# Redesigning a minibinder against a thiosulfate sulfurtransferase

The target was a thiosulfate sulfurtransferase from Adlercreutzia.

Target sequence: MRAYQVVDADYVERERGSMPLVDVRPPLLYDAGHIPTALNVRLDVAAASDDPAETLAELFRSEGIFPEDAVIVYCQSGIHAKIACDYLASVGYTELRLYAGSMNDWVGDPARPVEVSEAVLARAS

Starting binder sequence: QEEERRFSKEERERLAEALPDAIEELEEMAEKGEITEEELESVKKQIELWMASGLENMSPSPPEKLQ

Here is the predicted structure of the unmutated complex.
Amino acid sequence: MRAYQVVDADYVERERGSMPLVDVRPPLLYDAGHIPTALNVRLDVAAASDDPAETLAELFRSEGIFPEDAVIVYCQSGIHAKIACDYLASVGYTELRLYAGSMNDWVGDPARPVEVSEAVLARAS
Amino acid sequence: QEEERRFSKEERERLAEALPDAIEELEEMAEKGEITEEELESVKKQIELWMASGLENMSPSPPEKLQ
Repeated sequence: MRAYQVVDADYVERERGSMPLVDVRPPLLYDAGHIPTALNVRLDVAAASDDPAETLAELFRSEGIFPEDAVIVYCQSGIHAKIACDYLASVGYTELRLYAGSMNDWVGDPARPVEVSEAVLARAS
Repeated sequence: QEEERRFSKEERERLAEALPDAIEELEEMAEKGEITEEELESVKKQIELWMASGLENMSPSPPEKLQ
């Protein structure tokens, strides 16, 4: 049995209103364009800590996402999202959905909506 | 307080200027190993696609992160 269920863009579009959607990319990538409703939970911060799995779980809990909750996790290409799911599964998360295609897949359909953080506008010269 | 809104023409013009500036920061991140070169190229392609589309599928993120 896998530690997570692999899901596609249609699943994310349909379910993102009914379960948390988490973008684990660094803030600049998130700010420059993310799937609507996504929360940013920084895998890079957790990975730099003494206990990456527990730190990531603490970050997820701080967003109100607990081990029994269904949650969709994505990144840019799916590689880091899989790492995040493996960490979370190791500390008791049982309802993980990995959006393996991630932003690379999402942007391939121009009809898919994208949100941009106001922080990007502040970078304009 | 912000209500949900679409980007104005002026905001889209500012975004079109800001996204290339973000690419410069991303290039620095790739030099430091914080993102891979493949991730950098993917994000550059996605920004090019969005700019070519006139940024019409993009909207501002809600201002409150507190939900």

All structures and effects on binding described here were computed rather than measured.

## Trial 1

The replacements L15->Y/N57->F left predicted binding about the same, so the starting design remained the incumbent. In the binder's first helix, Y15 still lay against target V116 and L121, while reaching V120 and hydrogen-bonding to the A32 backbone. In a binder loop, F57 met target P110 but gave up asparagine's hydrogen bond to the R112 backbone. Gains and losses may have cancelled.

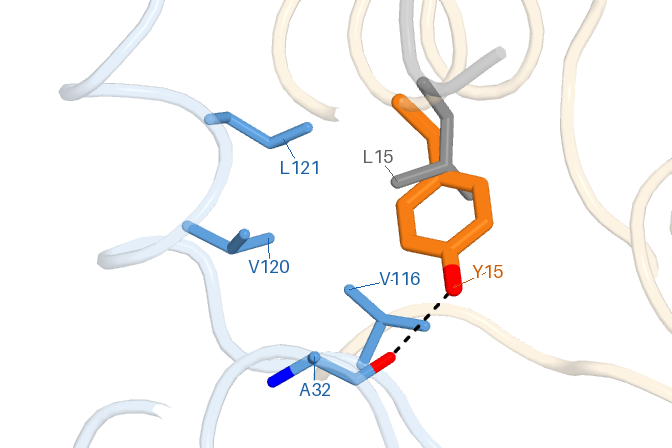
Binder L15->Y, with the old side chain gray, the new one orange, and target A32, V116, V120 and L121 blue. In every panel, a dashed line is a polar contact in that particular model; the text goes by what most predictions agree on, which may be fewer bonds.

## Trial 2

D21->S/W50->F was predicted to boost binding and became the incumbent. In the binder's second helix, F50 retained tryptophan's contacts with target V107 and V114 but let go of G33 and M103. Binder position 21 lost a marginal contact with target R123. The smaller ring may have fitted the valines more comfortably, though either replacement could have been responsible.

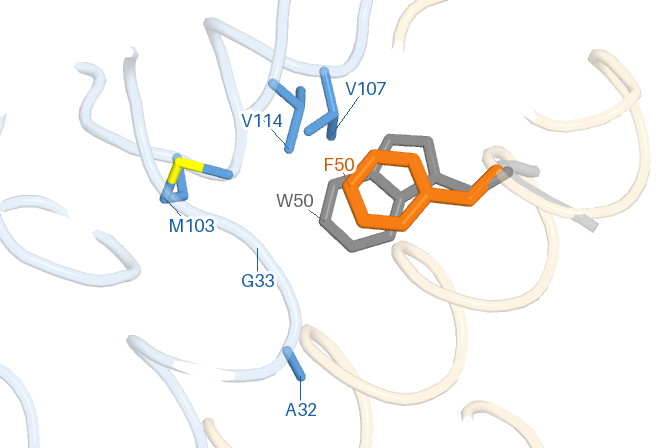
Binder W50->F among target G33, M103, V107 and V114.

## Trial 3

I35->V/F50->P was predicted to diminish binding sharply and was dropped. The binder could no longer be placed reliably on the target. Its loop residue I35 had only grazed target P26 and L29, so the likelier cause was proline, which removed the ring facing target V107 and V114 and tends to disrupt helices.

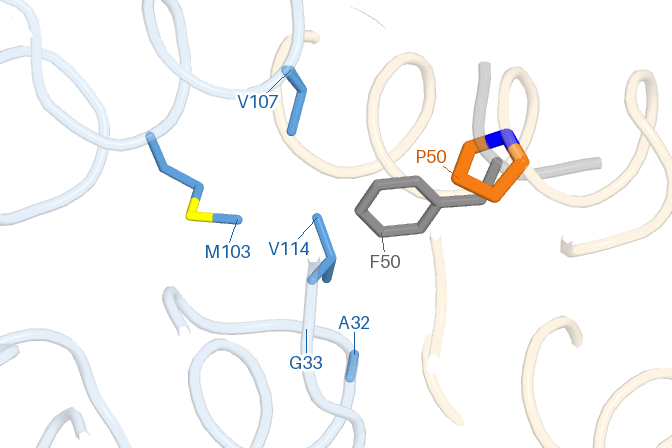
Binder F50->P, shown with target M103, V107 and V114.

## Trial 4

A18->G made little difference to predicted binding, and the incumbent stood. Without its methyl group, this first-helix position largely lost its packing against target V120. Meanwhile binder E17 reached target A124 and binder A22 reached target R123, perhaps compensating.

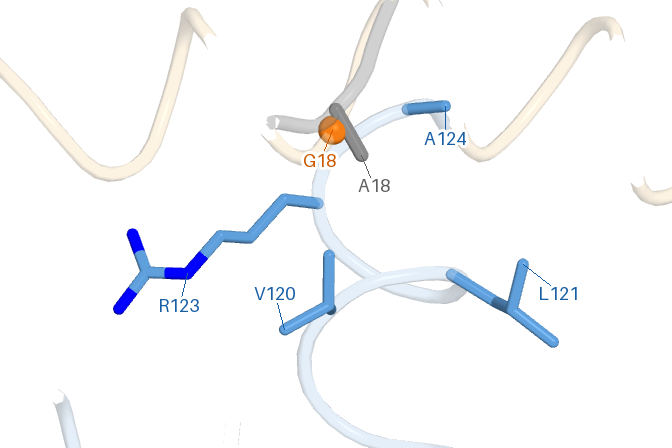
Binder A18->G beside target V120, L121, R123 and A124.

## Trial 5

Together, A22->V/K45->R/K65->N were predicted to boost binding, and all were carried forward. In the binder's first helix, A22 had scarcely reached target L28, whereas valine rested against it. Binder positions 45 and 65 had no stable target contact before or after. Better hydrophobic filling at 22 was thus a plausible explanation, though it was not tested alone.

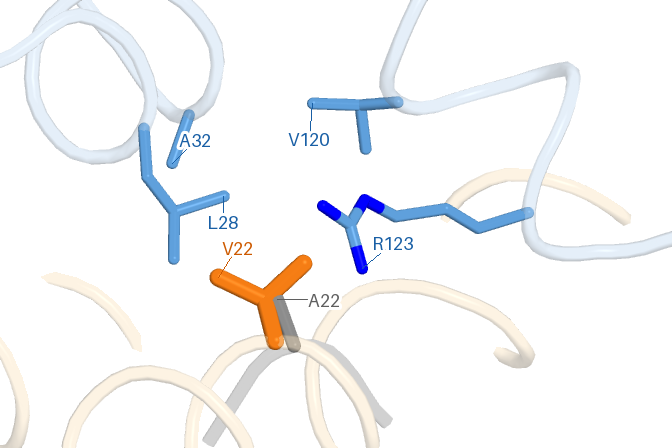
Binder A22->V near target L28, A32, V120 and R123.

## Trial 6

The single replacement M58->L gave a predicted boost in binding and a new incumbent. Either side chain on this binder strand sat against target V114 and V116, and some first-helix contacts with target V116 and L121 actually disappeared. The contacts did not explain the gain, although leucine, being less flexible, may have cost less to hold in place.

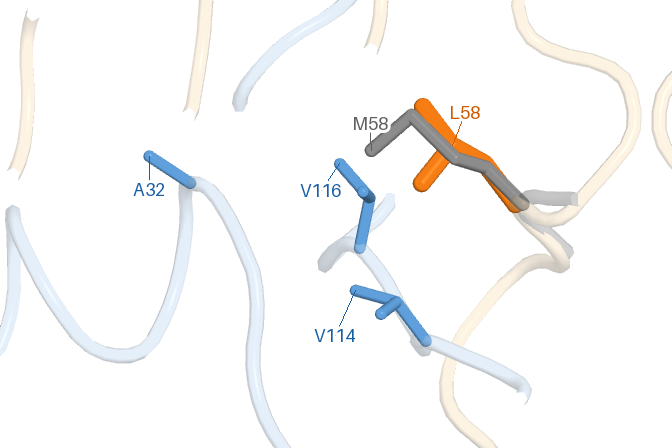
Binder M58->L with target A32, V114 and V116.

## Trial 7

L26->M/F50->N/P60->G diminished predicted binding and was set aside. Binder M26 preserved the packing against target L28 and L29, but the small, polar N50 hardly reached target V107 and V114. In the binder strand, G60 largely lost proline's contact with target E118, and neighboring S61 lost hydrogen bonds to target H34 and E115. Poorer coverage of the valines and a looser strand could each have contributed.

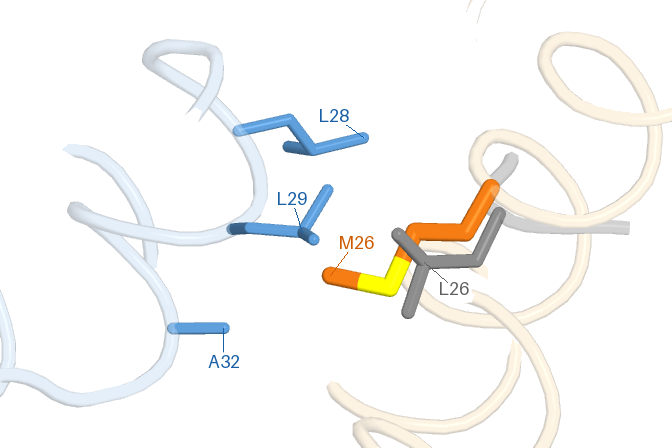
Binder L26->M beside target L28, L29 and A32.

## Trial 8

E17->K/M51->F/S59->R was predicted to boost binding, and this design took over as incumbent. Binder R59 maintained the strand's backbone pairing with target V114 and V116, and its long side chain added packing against target P113. Binder K17 only brushed target A124, and binder F51 made no lasting contact. Arginine offered the most direct explanation, but its share could not be separated from the others.

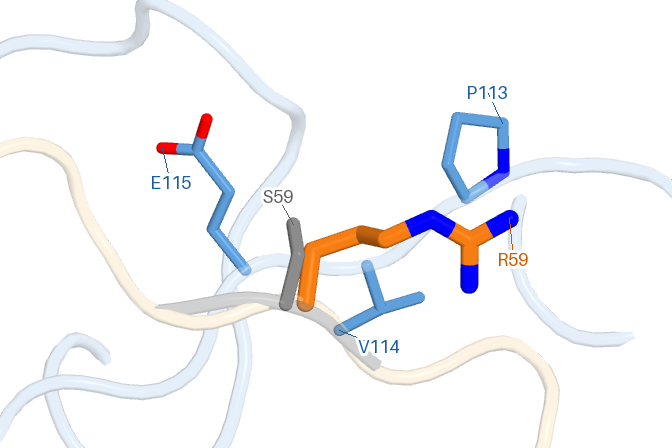
Binder S59->R alongside target P113, V114 and E115.

## Trial 9

With E25->I/S61->D, predicted binding was greatly diminished, and neither was kept. Binder I25 still touched target L28 but could not form glutamate's salt bridge to target R123. Just past the binder strand, D61 gained a hydrogen bond to target S117 while bringing its negative charge close to target E115. That repulsion was a plausible cause, although this trial could not separate it from the change at 25.

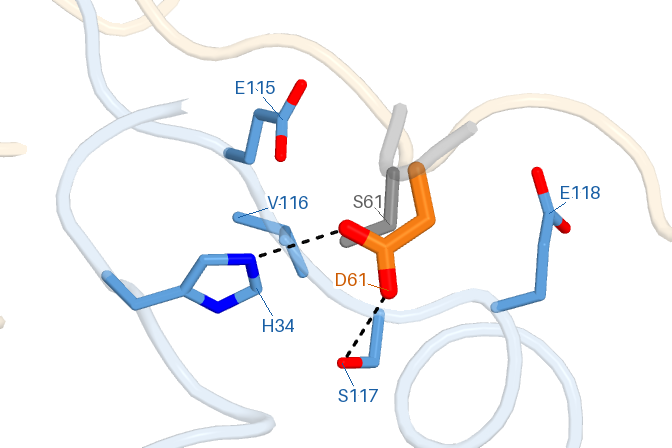
Binder S61->D near target H34, E115, V116 and S117.

## Trial 10

Predicted binding was essentially unchanged by E3->L/E13->K/S61->A, so the incumbent stayed. Binder positions 3 and 13 made no consistent contact with the target. Binder A61 lost serine's side-chain hydrogen bond to target V116, but kept the backbone pairing and rested against target E115. The hydroxyl therefore seemed dispensable.

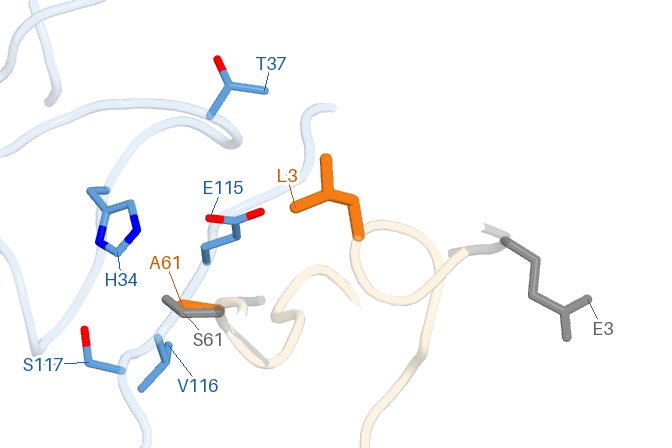
Binder S61->A and E3->L, shown with target H34, E115, V116 and S117.

## Trial 11

A18->G/L26->A/S42->G/S61->A was predicted to boost binding and became the incumbent. Every side chain shrank. Binder G18 withdrew from target V120, R123 and A124, binder A26 from target L28 and L29, and binder G42 from target Q76, while A61 retained its backbone bond to target V116.

Elsewhere, binder E11, L15 and K17 gained packing against target L121, V120 and A124, respectively, so the trimming may have let the first helix settle differently. The replacements at 18 and 61 had appeared in neutral trials, which pointed tentatively to 26, 42 or the combination.

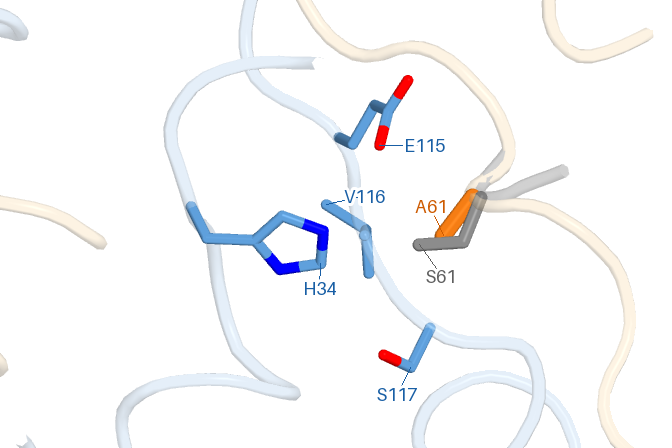
Binder S61->A beside target H34, E115, V116 and S117.

## Trial 12

I35->K/L49->Y/R59->E was predicted to diminish binding severely and was discarded. Binder K35 lay against target P26 and L29, and binder Y49 still met target V107. Binder E59 preserved the strand pairing but put a carboxylate near target E115. The echo of trial 9 suggested charge repulsion, though lysine against a nonpolar patch may also have been costly.

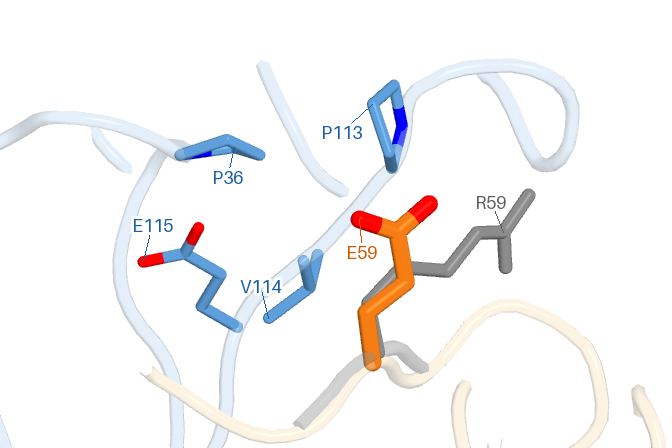
Binder R59->E with target P36, P113, V114 and E115.

## Trial 13

P20->L/V22->L/Q46->F/L58->F strongly diminished predicted binding, leaving the incumbent in place. Binder L22 and F58 kept their target partners, and L20 stayed off the interface. In the binder's second helix, F46 traded glutamine's hydrogen bond to target Q76 for added packing against target A32, G33 and V114. The lost polar bond, or crowding from several enlarged side chains, could have accounted for the result.

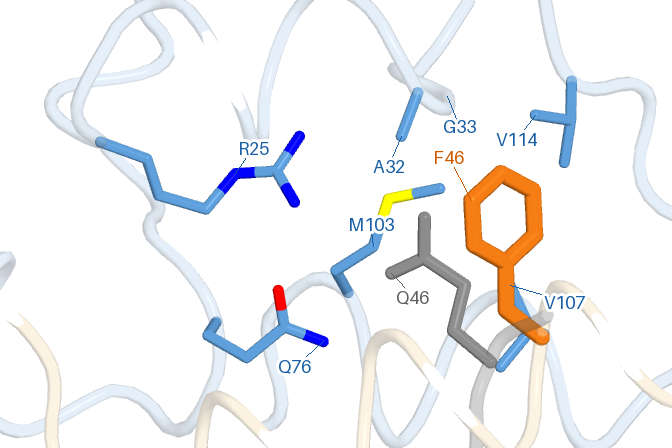
Binder Q46->F among target A32, G33, Q76, V107 and V114.

## Trial 14

On its own, F7->I was predicted to diminish binding and was not adopted. From the binder's N-terminal loop, F7 had covered target V116 and L121, whereas isoleucine made no stable contact. The shorter, branched side chain apparently could not reach that patch, so hydrophobicity alone was not enough.

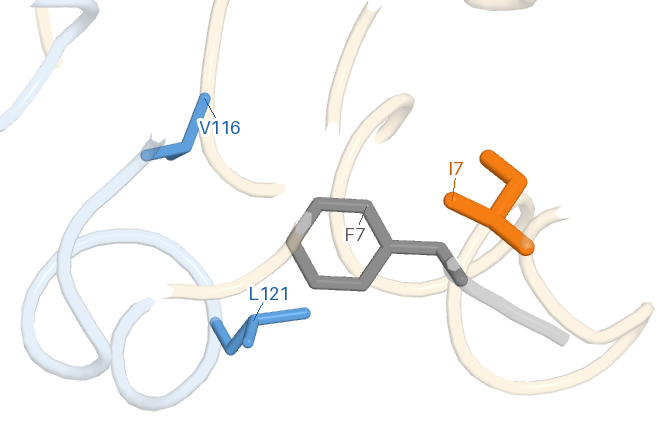
Binder F7->I, shown with target V116 and L121.

## Trial 15

G42->S/N57->H/R59->S/P63->F left predicted binding diminished, and the incumbent held. Binder S42 gained a hydrogen bond to target N104, F63 reached target E118, and S59 maintained the strand pairing. However, binder H57 lost the hydrogen bonds to target R112 and V114, and binder E38 and E39 lost contacts with target S77 and H80. These losses presumably outweighed the additions.

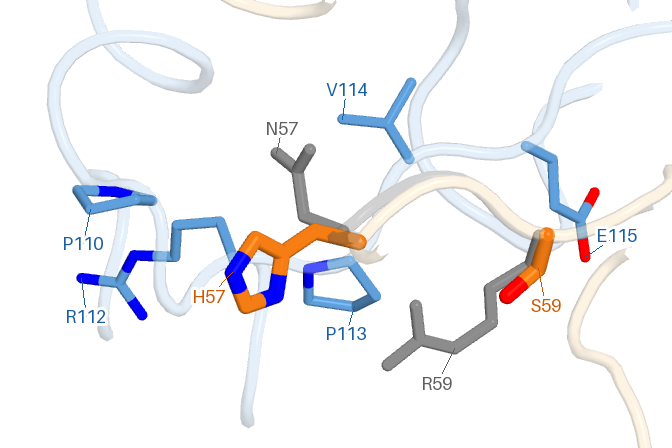
Binder R59->S and N57->H near target P110, R112, P113 and V114.

## Trial 16

G18->D/M29->F/N57->L/L58->I was predicted to diminish binding greatly and went no further. Binder D18 hydrogen-bonded to the target A124 backbone and F29 still touched target L28, but the binder shifted. Its L57 lost the hydrogen bonds to target R112 and V114, while its E56 and I58 now paired with the target strand. This looked like a slip in strand register, perhaps because asparagine no longer anchored the strand's start.

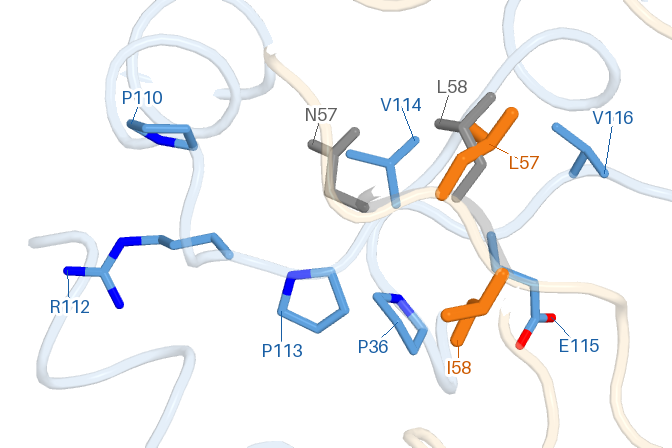
Binder L58->I and N57->L alongside target P36, R112, V114, E115 and V116.

## Trial 17

E25->P had no appreciable effect on predicted binding and was not retained. Proline still contacted target L28 from the binder's first helix, but the salt bridge to target R123 was gone. That bridge therefore appeared dispensable, which strengthened the suspicion that binder D61 had caused the loss in trial 9.

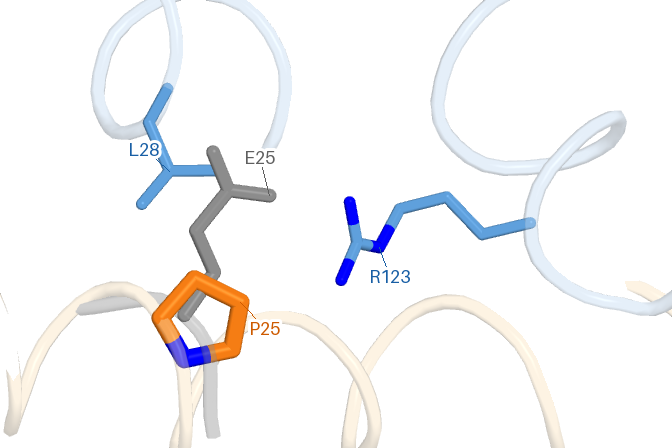
Binder E25->P beside target L28 and R123.

## Trial 18

L49->F/F50->L diminished predicted binding by a wide margin, and the incumbent was kept. Binder F49 met target V107 as leucine had, while binder L50 held on to target V114 but lost V107. An aromatic ring next door apparently could not substitute for one at 50, although the extra bulk at 49 may itself have hurt.

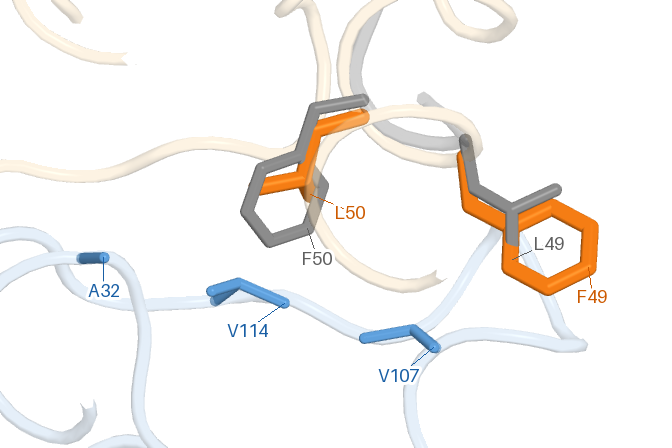
Binder F50->L and L49->F with target A32, V107 and V114.

## The final design and what the target wants

The best design came from trial 11 and was predicted to bind far better than the start, with a confidently modelled interface. It carried E17->K/A18->G/D21->S/A22->V/L26->A/S42->G/K45->R/W50->F/M51->F/M58->L/S59->R/S61->A/K65->N.

Final binder sequence: QEEERRFSKEERERLAKGLPSVIEEAEEMAEKGEITEEELEGVKRQIELFFASGLENLRPAPPENLQ

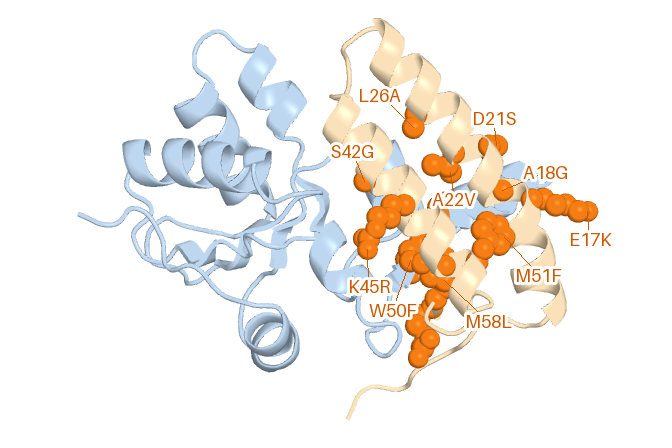
The final complex, with the target pale blue, the binder pale orange, and side chains that differ from the start as orange spheres.

The predictions favored a binder strand paired backbone to backbone with target V114 and V116. That meant asparagine at binder position 57 to reach the target R112 backbone, leucine at 58 to cover the valines, arginine at 59, and a small neutral residue at 61.

Around the strand, they favored phenylalanine at binder position 7 against target V116 and L121, phenylalanine at 50 against target V107 and V114, valine at 22 against target L28, and glutamine at 46 to hydrogen-bond with target Q76. Small residues sufficed at binder positions 18, 26 and 42. Of the preferred side chains, only F7 and L58 showed their advantage through single replacements; the rest were inferred from combinations.

The predictions argued against acidic residues at binder positions 59 and 61 near target E115, against removing the rings at 7 or 50, and against combinations that crowded the region around 46 or shifted the strand. Extra contacts alone were no guarantee of better predicted binding.